Walking through a nanobody against a SnoaL-like protein, one mutation at a time

The starting design here was a nanobody (VHH) of 112 residues, and the target was a SnoaL-like protein from Alcaligenaceae, possibly just one domain of it. Both sequences are below, and residues are numbered straight along each chain, not by an antibody scheme.

Target: MSESVSPQERYKMIARWFEQLTLKSLDTIDTIYSPSAAFSDPFNDVVGIDRVKAVYAHMFATLDNPRFVLDRILTEDMSAFVLWTFEFQLSGQSHRIAGVTHFELDDHGLVTLHRDYWDAAKQVYEKVPLLGPVLRWLRKRMSA
Starting nanobody: EVQLVESGGGLVQAGGSLRLSCVASGISISGDLMAWYRQPPGNERDWVATIVRSKTNYADSVKGRFTVSRDNAKNTLYLQMNSLEPEDTATYYCWDWRRRIWGQGTLVTVSS

Modelled complex:
């Protein structure tokens, strides 16, 4: 009847933290990330928990009602790949970004690697005035 | 040989308080990522609170009412539960990440 604590149990707790994330709850980031965590996404490449916290604080400062909807968690030992949809509002319009995060845990159960994969070109850059039309033209040229 | 043993559960009236203890043997818990979970009757285990080093985090349903703490000298994790509600009725478990172990649980029953 005694069961061991698995990395999957830990990743479920981490997932709950992301789904309930608010600007106020960022104060508990130390329960999720290693002090030396490496974090990358299409816009950021930082090391250190204070810099990771700054990424999320910036998200809340620039977007309305940002929230993560976690779709699937695939774990293998200390590693996980988490599929998610990020929803937010900007200027009264709803937006959605689909992505995947690669996580690694250290021996203390804290995230040491956080790497986001999502299509910044299609999801962000194509929506920028002047730059967007150029990128949309290029994408169409590369499409089958 | 390595064990976590919870105690302090019992029957309490709504509005009351209880303090749960989780005593570790065979390991030192200093600095460890540890958590309290609870399993209400007929339901799955649900996360309650986490401590790592000196930092804590709580589920929204218990925030402001429950406090997790750790006494390294006594090798013990505590859960102070105040303003208890019938919905807090559950078997409470502690766990330790480093050794990948759960305790056996202690039952808390909150009567209305």
């Amino acid at each position: 009847m005694s069961e061991s604590v698995s990395p999957q149990e830990r990743y479920k707790m981490i997932a709950r933290w992301f789904e309930q994330l608010t600007l106020k709850s960022l104060d508990t980031i130390d329960t999720i990330y290693s002090p030396s965590a490496a974090f990358s996404d299409p816009f950021n490449d930082v090391v250190g928990i204070d810099r990771v916290k700054a990424v999320y604080a910036h998200m809340f400062a620039t977007l309305d009602n940002p929230r993560f909807v976690l779709d699937r968690i695939l774990t293998e030992d200390m590693s996980a790949f988490v599929l998610w949809t990020f929803e937010f509002q900007l200027s009264g319009q709803s937006h959605r970004i689909a992505g995947v995060t690669h996580f690694e845990l250290d021996d203390h159960g804290l995230v040491t690697l956080h790497r986001d994969y999502w299509d910044a070109a299609k999801q962000v850059y194509e929506k920028v005035p002047l730059l967007g039309p150029v990128l949309r033209w290029l994408r169409k040229r590369m499409s089958a | 040989e390595v064990q976590l043993v919870e105690s302090g559960g019992g029957l309490v009236q709504a509005g009351g308080s209880l303090r749960l203890s989780c005593v570790a043997s065979g390991i030192s818990i200093s600095g460890d990522l540890m958590a309290w979970y609870r399993q209400p009757p007929g339901n799955e285990r649900d996360w309650v609170a986490t401590i790592v080093r000196s930092k804590t985090n709580y589920a929204d349903s218990v925030k402001g009412r429950f406090t997790v703490s750790r006494d390294n000298a006594k090798n013990t994790l505590y859960l102070q539960m105040n303003s208890l509600e019938p919905e807090d009725t559950a078997t409470y478990y502690c766990w330790d990440w480093r050794r990948r172990i759960w305790g056996q649980g202690t039952l808390v029953t909150v009567s209305s």

The nanobody sat across the target's N-terminal segment, a helical stretch around T28 to T31, and the strand and loop region from L105 to L110. In CDR3, W97 made the broadest contact, reaching V5, P7, R10, M78, L105, H108 and G109, while W95 lay on V5 and M13. L33 in CDR1 sat on R10 and G109. In CDR2, T50 met M13, V52 met T31 and L110, K55 paired with D30, and N57 met T28 and T31. The framework added charge pairs from R45 to E3 and from D46 to R16, with W47 and W102 filling in around them. Everything here, structures and effects alike, is what a prediction model expects; none of it was measured, and real binding may differ.

The first candidate carried V52L. V52 is in CDR2, and its small nonpolar side chain rested on the target's T31 and L110. The mutation was predicted to leave the nanobody's hold on the target looser than in the best design so far, which was still the starting design and stayed so. The model could not settle on a placement for L52, so there were no new contacts to read. Leucine is just as nonpolar as valine, so the extra size may have been the problem, but that is only an inference.

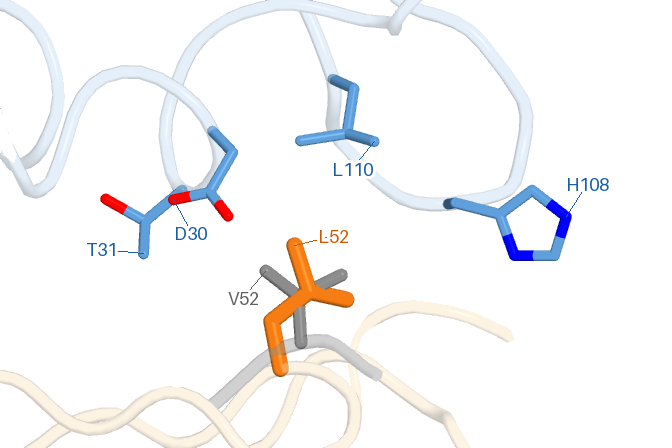
Close-up of V52L, with the old side chain in gray, the new one in orange and the target's D30, T31, H108 and L110 in blue. These views use one predicted model apiece and draw its polar contacts as dashes; a bond that most other predictions lack is treated as absent in the text.

Next came R53L, also in CDR2. R53 made only light contact with the target's P35 and L110. This candidate was predicted to bind about as tightly as the best design so far, and it was not carried forward. L53 found no lasting partner on the target, and the salt bridge between the nanobody's D46 and the target's R16 disappeared. Leucine keeps a fair amount of nonpolar bulk near P35 and L110, which may be why the swap was tolerated.

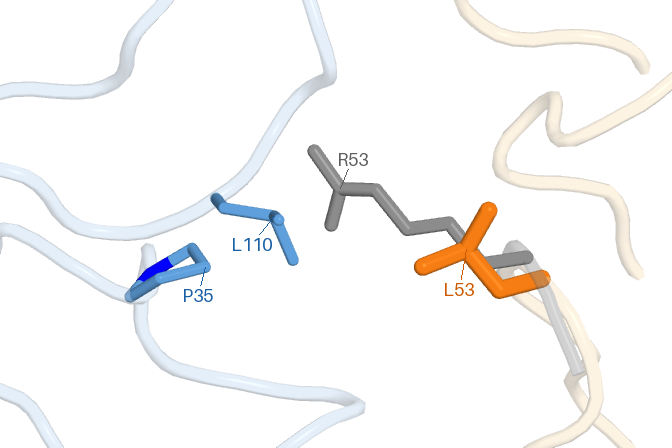
Close-up of R53L, with the target's P35 and L110.

The following candidate had Y58K, at the end of CDR2. Y58 had no steady contact with the target. In the model, this mutation stabilized the complex, so Y58K was carried forward into the best design so far. K58 had no steady contact with the target either. The charge at this position changed, but the contacts don't explain the gain.

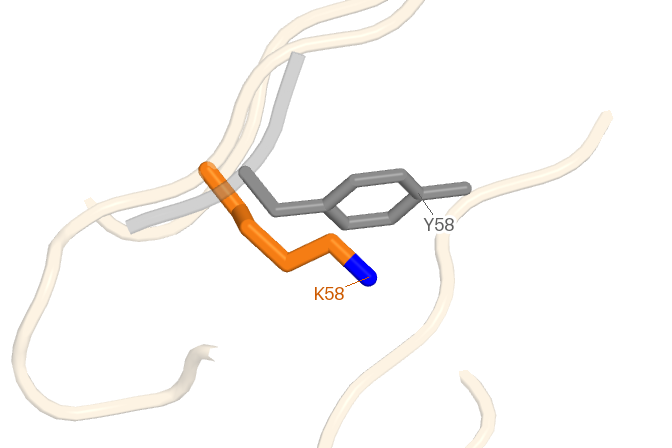
Close-up of Y58K; no target residue is close enough to be drawn.

W95Y was then tried on top of Y58K. W95, in CDR3, lay against the target's V5 and M13. The prediction was a looser hold than in the best design so far, which stayed as it was. Y95 still touched V5, reached S4, and its side chain hydrogen-bonded to the backbone of V5. Around it, L33 swapped R10 for L110, Y37 picked up V5, and R45 hydrogen-bonded to the backbone of E3, while D46 and W47 both let go of R16. Tyrosine is a smaller aromatic than tryptophan, so the lost contact with M13 probably mattered more than the added hydrogen bond.

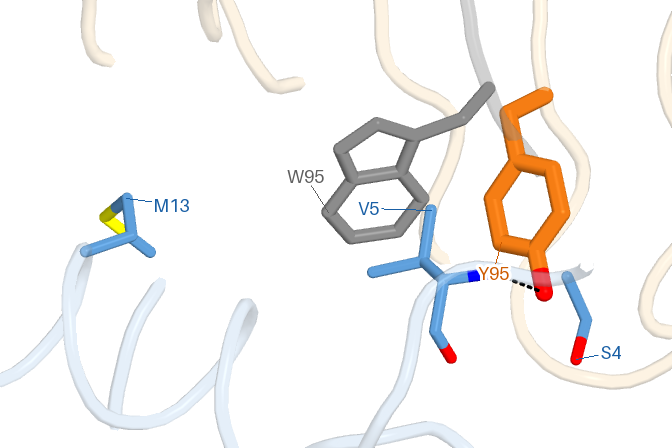
Close-up of W95Y, with the target's S4, V5 and M13.

Another candidate changed CDR1 with L33M. L33 sat against R10 and G109 of the target. This one was predicted to bind less tightly than the best design so far, and it was dropped. M33 had no placement the model could commit to. Methionine is also nonpolar, so the shape of the side chain looks like a more likely issue than its polarity.

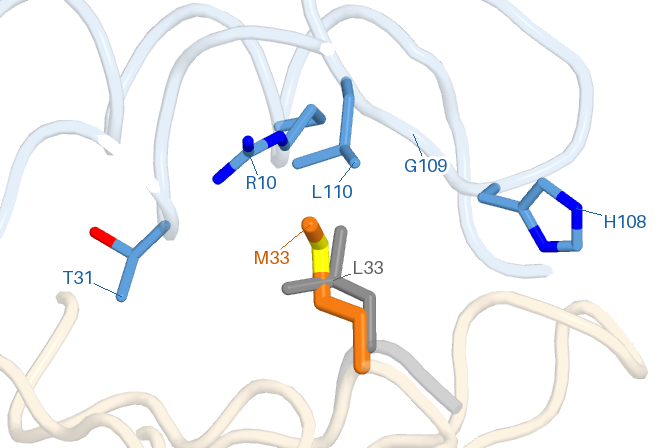
Close-up of L33M, with the target's R10, T31, H108, G109 and L110.

V52I went back to the CDR2 position that rests on T31 and L110. The model expected it to destabilize the complex relative to the best design so far, and V52 was kept. I52 touched the same two target residues as valine had, so the contacts don't explain the loss. A slightly poorer fit for the larger side chain is possible.

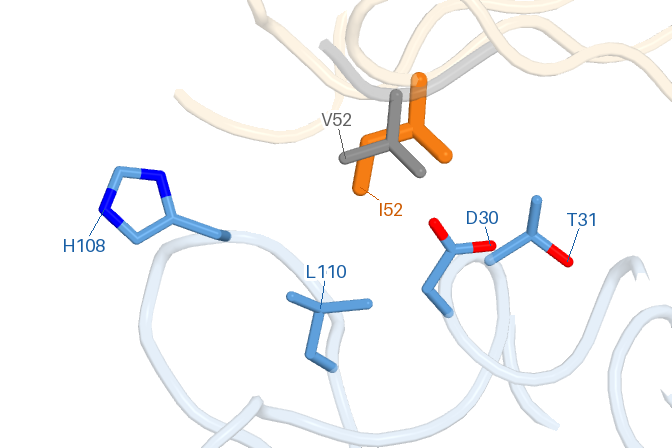
Close-up of V52I, with the target's D30, T31, H108 and L110.

At the same position, V52E replaced that small nonpolar side chain, again on T31 and L110, with an acidic one. The predicted hold was much looser than in the best design so far, which did not change. No reliable placement emerged for E52. The likely reason is simple: a negative charge is a poor substitute for a nonpolar group beside L110.

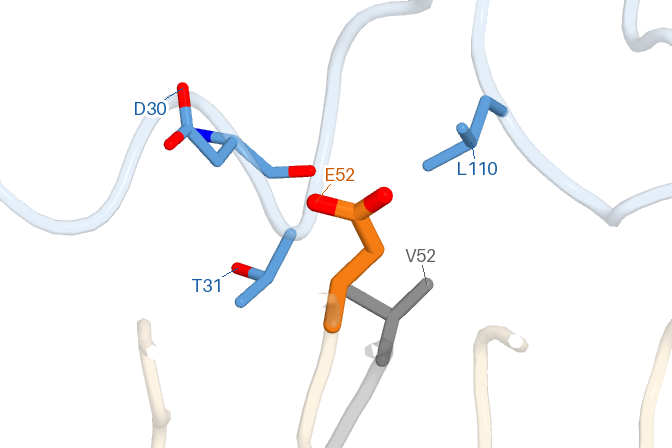
Close-up of V52E, with the target's D30, T31 and L110.

V52L then came up a second time, now with K58 in the background instead of Y58. V52 was still touching T31 and L110. This time the candidate was predicted to bind about as tightly as the best design so far, and it was not adopted. L52 kept T31 but not L110. Elsewhere, E44 formed a salt bridge with the target's K12, the backbone of D27 accepted a hydrogen bond from K55, and N57 traded its packing against T31 for a hydrogen bond to it. Those new contacts may have offset the loss at L110. The same mutation had looked worse before, so its effect seems to depend on the background.

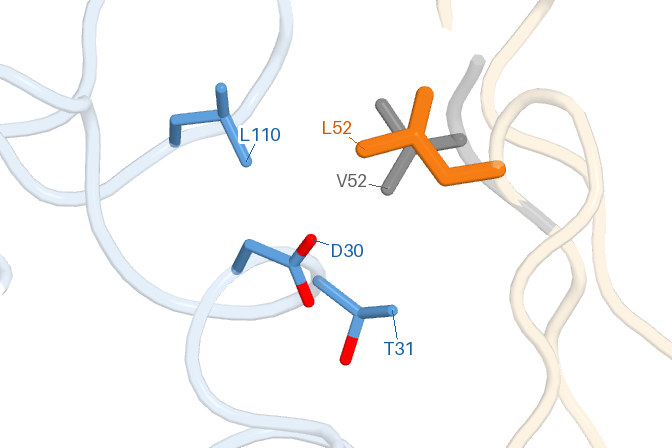
Close-up of V52L in the Y58K background, with the target's D30, T31 and L110.

N57D was the next mutation in CDR2. N57 lay against the target's T28 and T31. The model had this change stabilizing the complex, so N57D joined Y58K in the best design so far. D57 touched the same two threonines, and the framework residue Y37 gained contact with E9. Aspartate is close to asparagine in size but carries a negative charge. The contacts show that it was accommodated, not clearly why it helped.

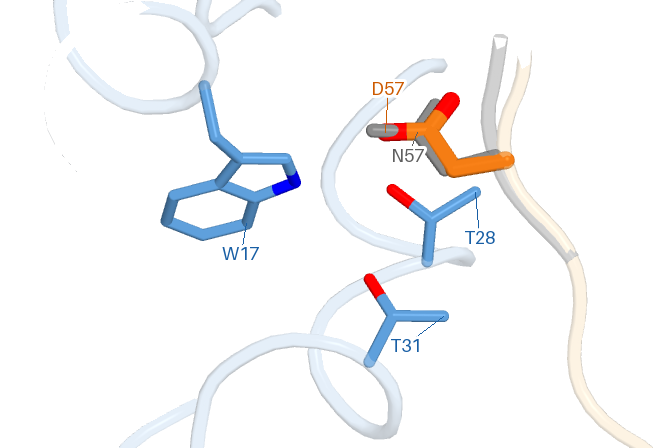
Close-up of N57D, with the target's W17, T28 and T31.

G31S, in CDR1, was tested on that updated design. G31 had no steady contact with the target. The predicted hold was as it had been in the best design so far, and the mutation was left out. S31 made no steady contact either, which fits a small change away from the working surface.

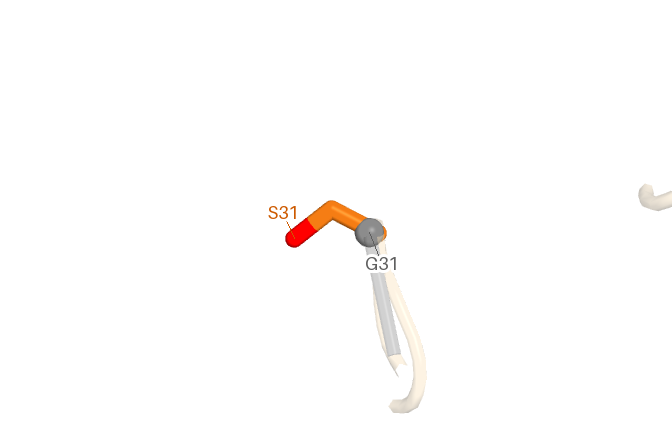
Close-up of G31S; no target residue is close enough to be drawn.

T50G removed a CDR2 side chain that had been resting on the target's M13. This candidate was predicted to bind far less tightly than the best design so far, and T50 stayed. G50 touched nothing steadily. Y37 lost E9 and M13 but gained V5, W95 gave up M13 for S4, and D60 made a hydrogen bond to Q20. Glycine has no side chain to offer, so the weakened grip around M13 is the likely cause.

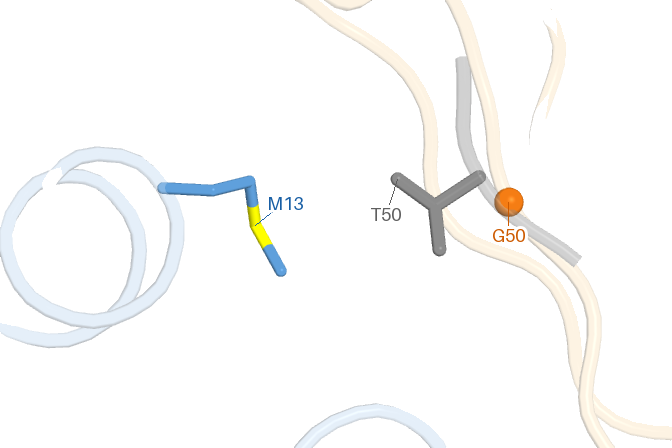
Close-up of T50G, with the target's M13.

R53T returned to the arginine that lightly touched P35 and L110. The model expected it to destabilize the complex severely, and R53 was kept. T53 had no steady partner. L33 let go of R10 and G109, and Y37 lost E9, even as R45 gained hydrogen bonds to the backbones of E3 and S4. Threonine is shorter than either arginine or leucine, so the loss of reach and bulk may be what hurt, though the light original contact hardly accounts for so large a drop.

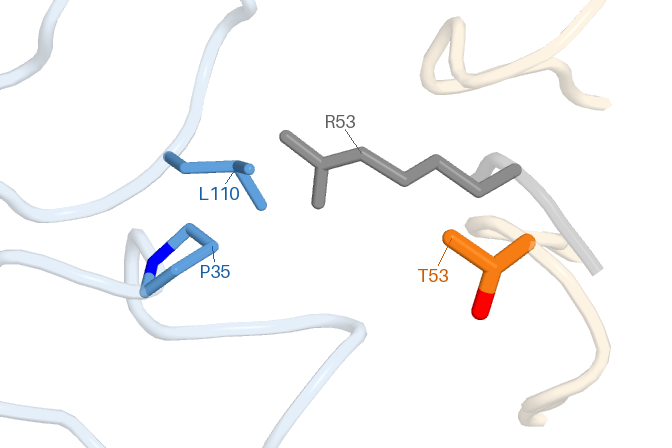
Close-up of R53T, with the target's P35 and L110.

A35F put a large aromatic ring in CDR1, where A35 had only grazed the target's M13. The predicted hold was tighter than in the best design so far, so A35F was carried forward alongside Y58K and N57D. F35 lay against both V5 and M13. Y37 also reached V5, while R45 touched M1 and hydrogen-bonded to the backbone of E3. In exchange, W47 lost R16, W95 lost M13 and W97 lost P7. The added nonpolar surface against V5 and M13 is a plausible reason for the gain.

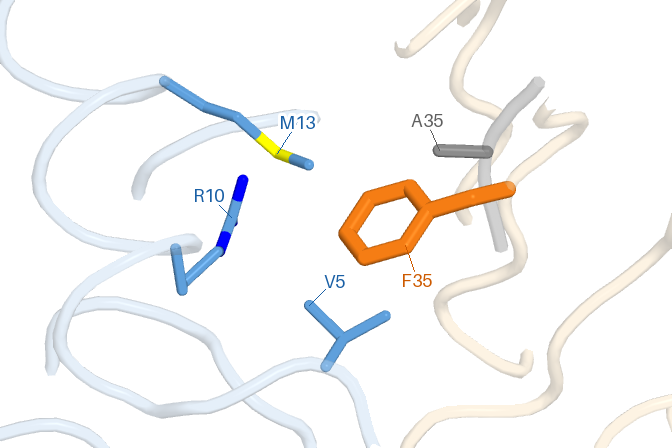
Close-up of A35F, with the target's V5, R10 and M13.

L33I revisited the CDR1 leucine on R10 and G109. This candidate was predicted to bind far less tightly than the best design so far, and it was rejected. The model gave no dependable placement for I33. Isoleucine is as greasy as leucine but branches differently, so shape again seems the likelier explanation.

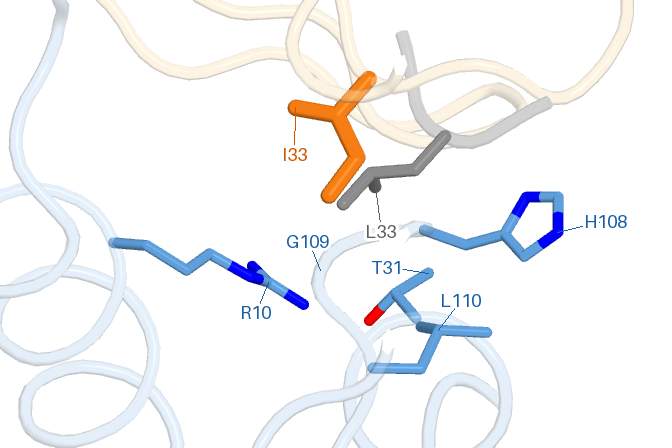
Close-up of L33I, with the target's R10, T31, H108, G109 and L110.

R100T changed a CDR3 arginine that made light contact with the target's S4, V5 and M78. In the model it strongly destabilized the complex, and R100 stayed. T100 could not be placed with any confidence. Threonine is shorter and uncharged, which may matter here, but the modest contacts of R100 don't fully explain the size of the loss.

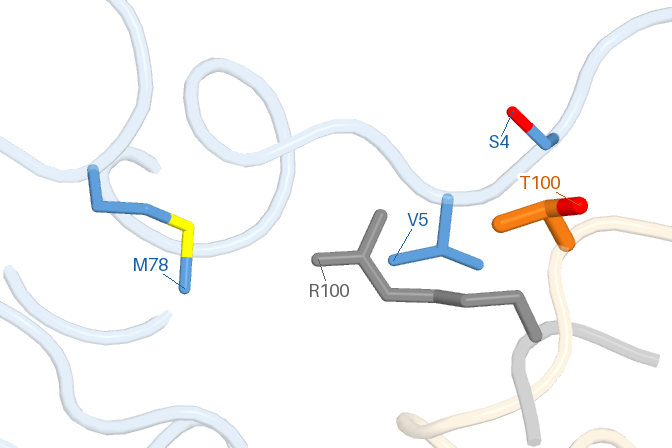
Close-up of R100T, with the target's S4, V5 and M78.

The overall best design was therefore the starting nanobody plus Y58K, N57D and A35F, and it was predicted to bind far more tightly than the start.

Final nanobody: EVQLVESGGGLVQAGGSLRLSCVASGISISGDLMFWYRQPPGNERDWVATIVRSKTDKADSVKGRFTVSRDNAKNTLYLQMNSLEPEDTATYYCWDWRRRIWGQGTLVTVSS

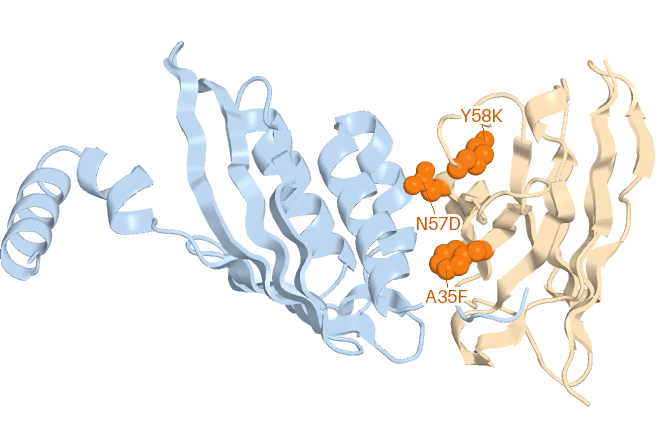
The whole final complex, with the target in pale blue, the binder in pale orange and the side chains that differ from the start as orange spheres.

So what does this target seem to want? The predictions favor broad, nonpolar and aromatic contact with V5 and M13. F35 supplies it in the final model, with W95 on S4 and V5, and W97 spanning V5, R10, M78, H108 and G109. Shrinking W95 to tyrosine was expected to cost binding; W97 was never varied, so its importance is inferred from its contacts alone. Position 33 favors leucine specifically, since both methionine and isoleucine looked worse. Position 50 needs a real side chain, not glycine.

Position 52, facing T31 and L110, favors a small nonpolar residue. Valine is the safest choice, isoleucine looked worse, leucine depended on the background, and an acidic residue is the one to avoid. Keep arginine at 53, which pairs with D30 in the final model: leucine was tolerated in the starting design, but threonine did badly in a later one. Keep it at 100 too. R45 and D60 also look useful, pairing with E9 and R16, though neither was tested. K58 and D57 each came with a predicted gain, but neither has a listed contact in the final interface, so treat them as helpful in this background, not as general rules.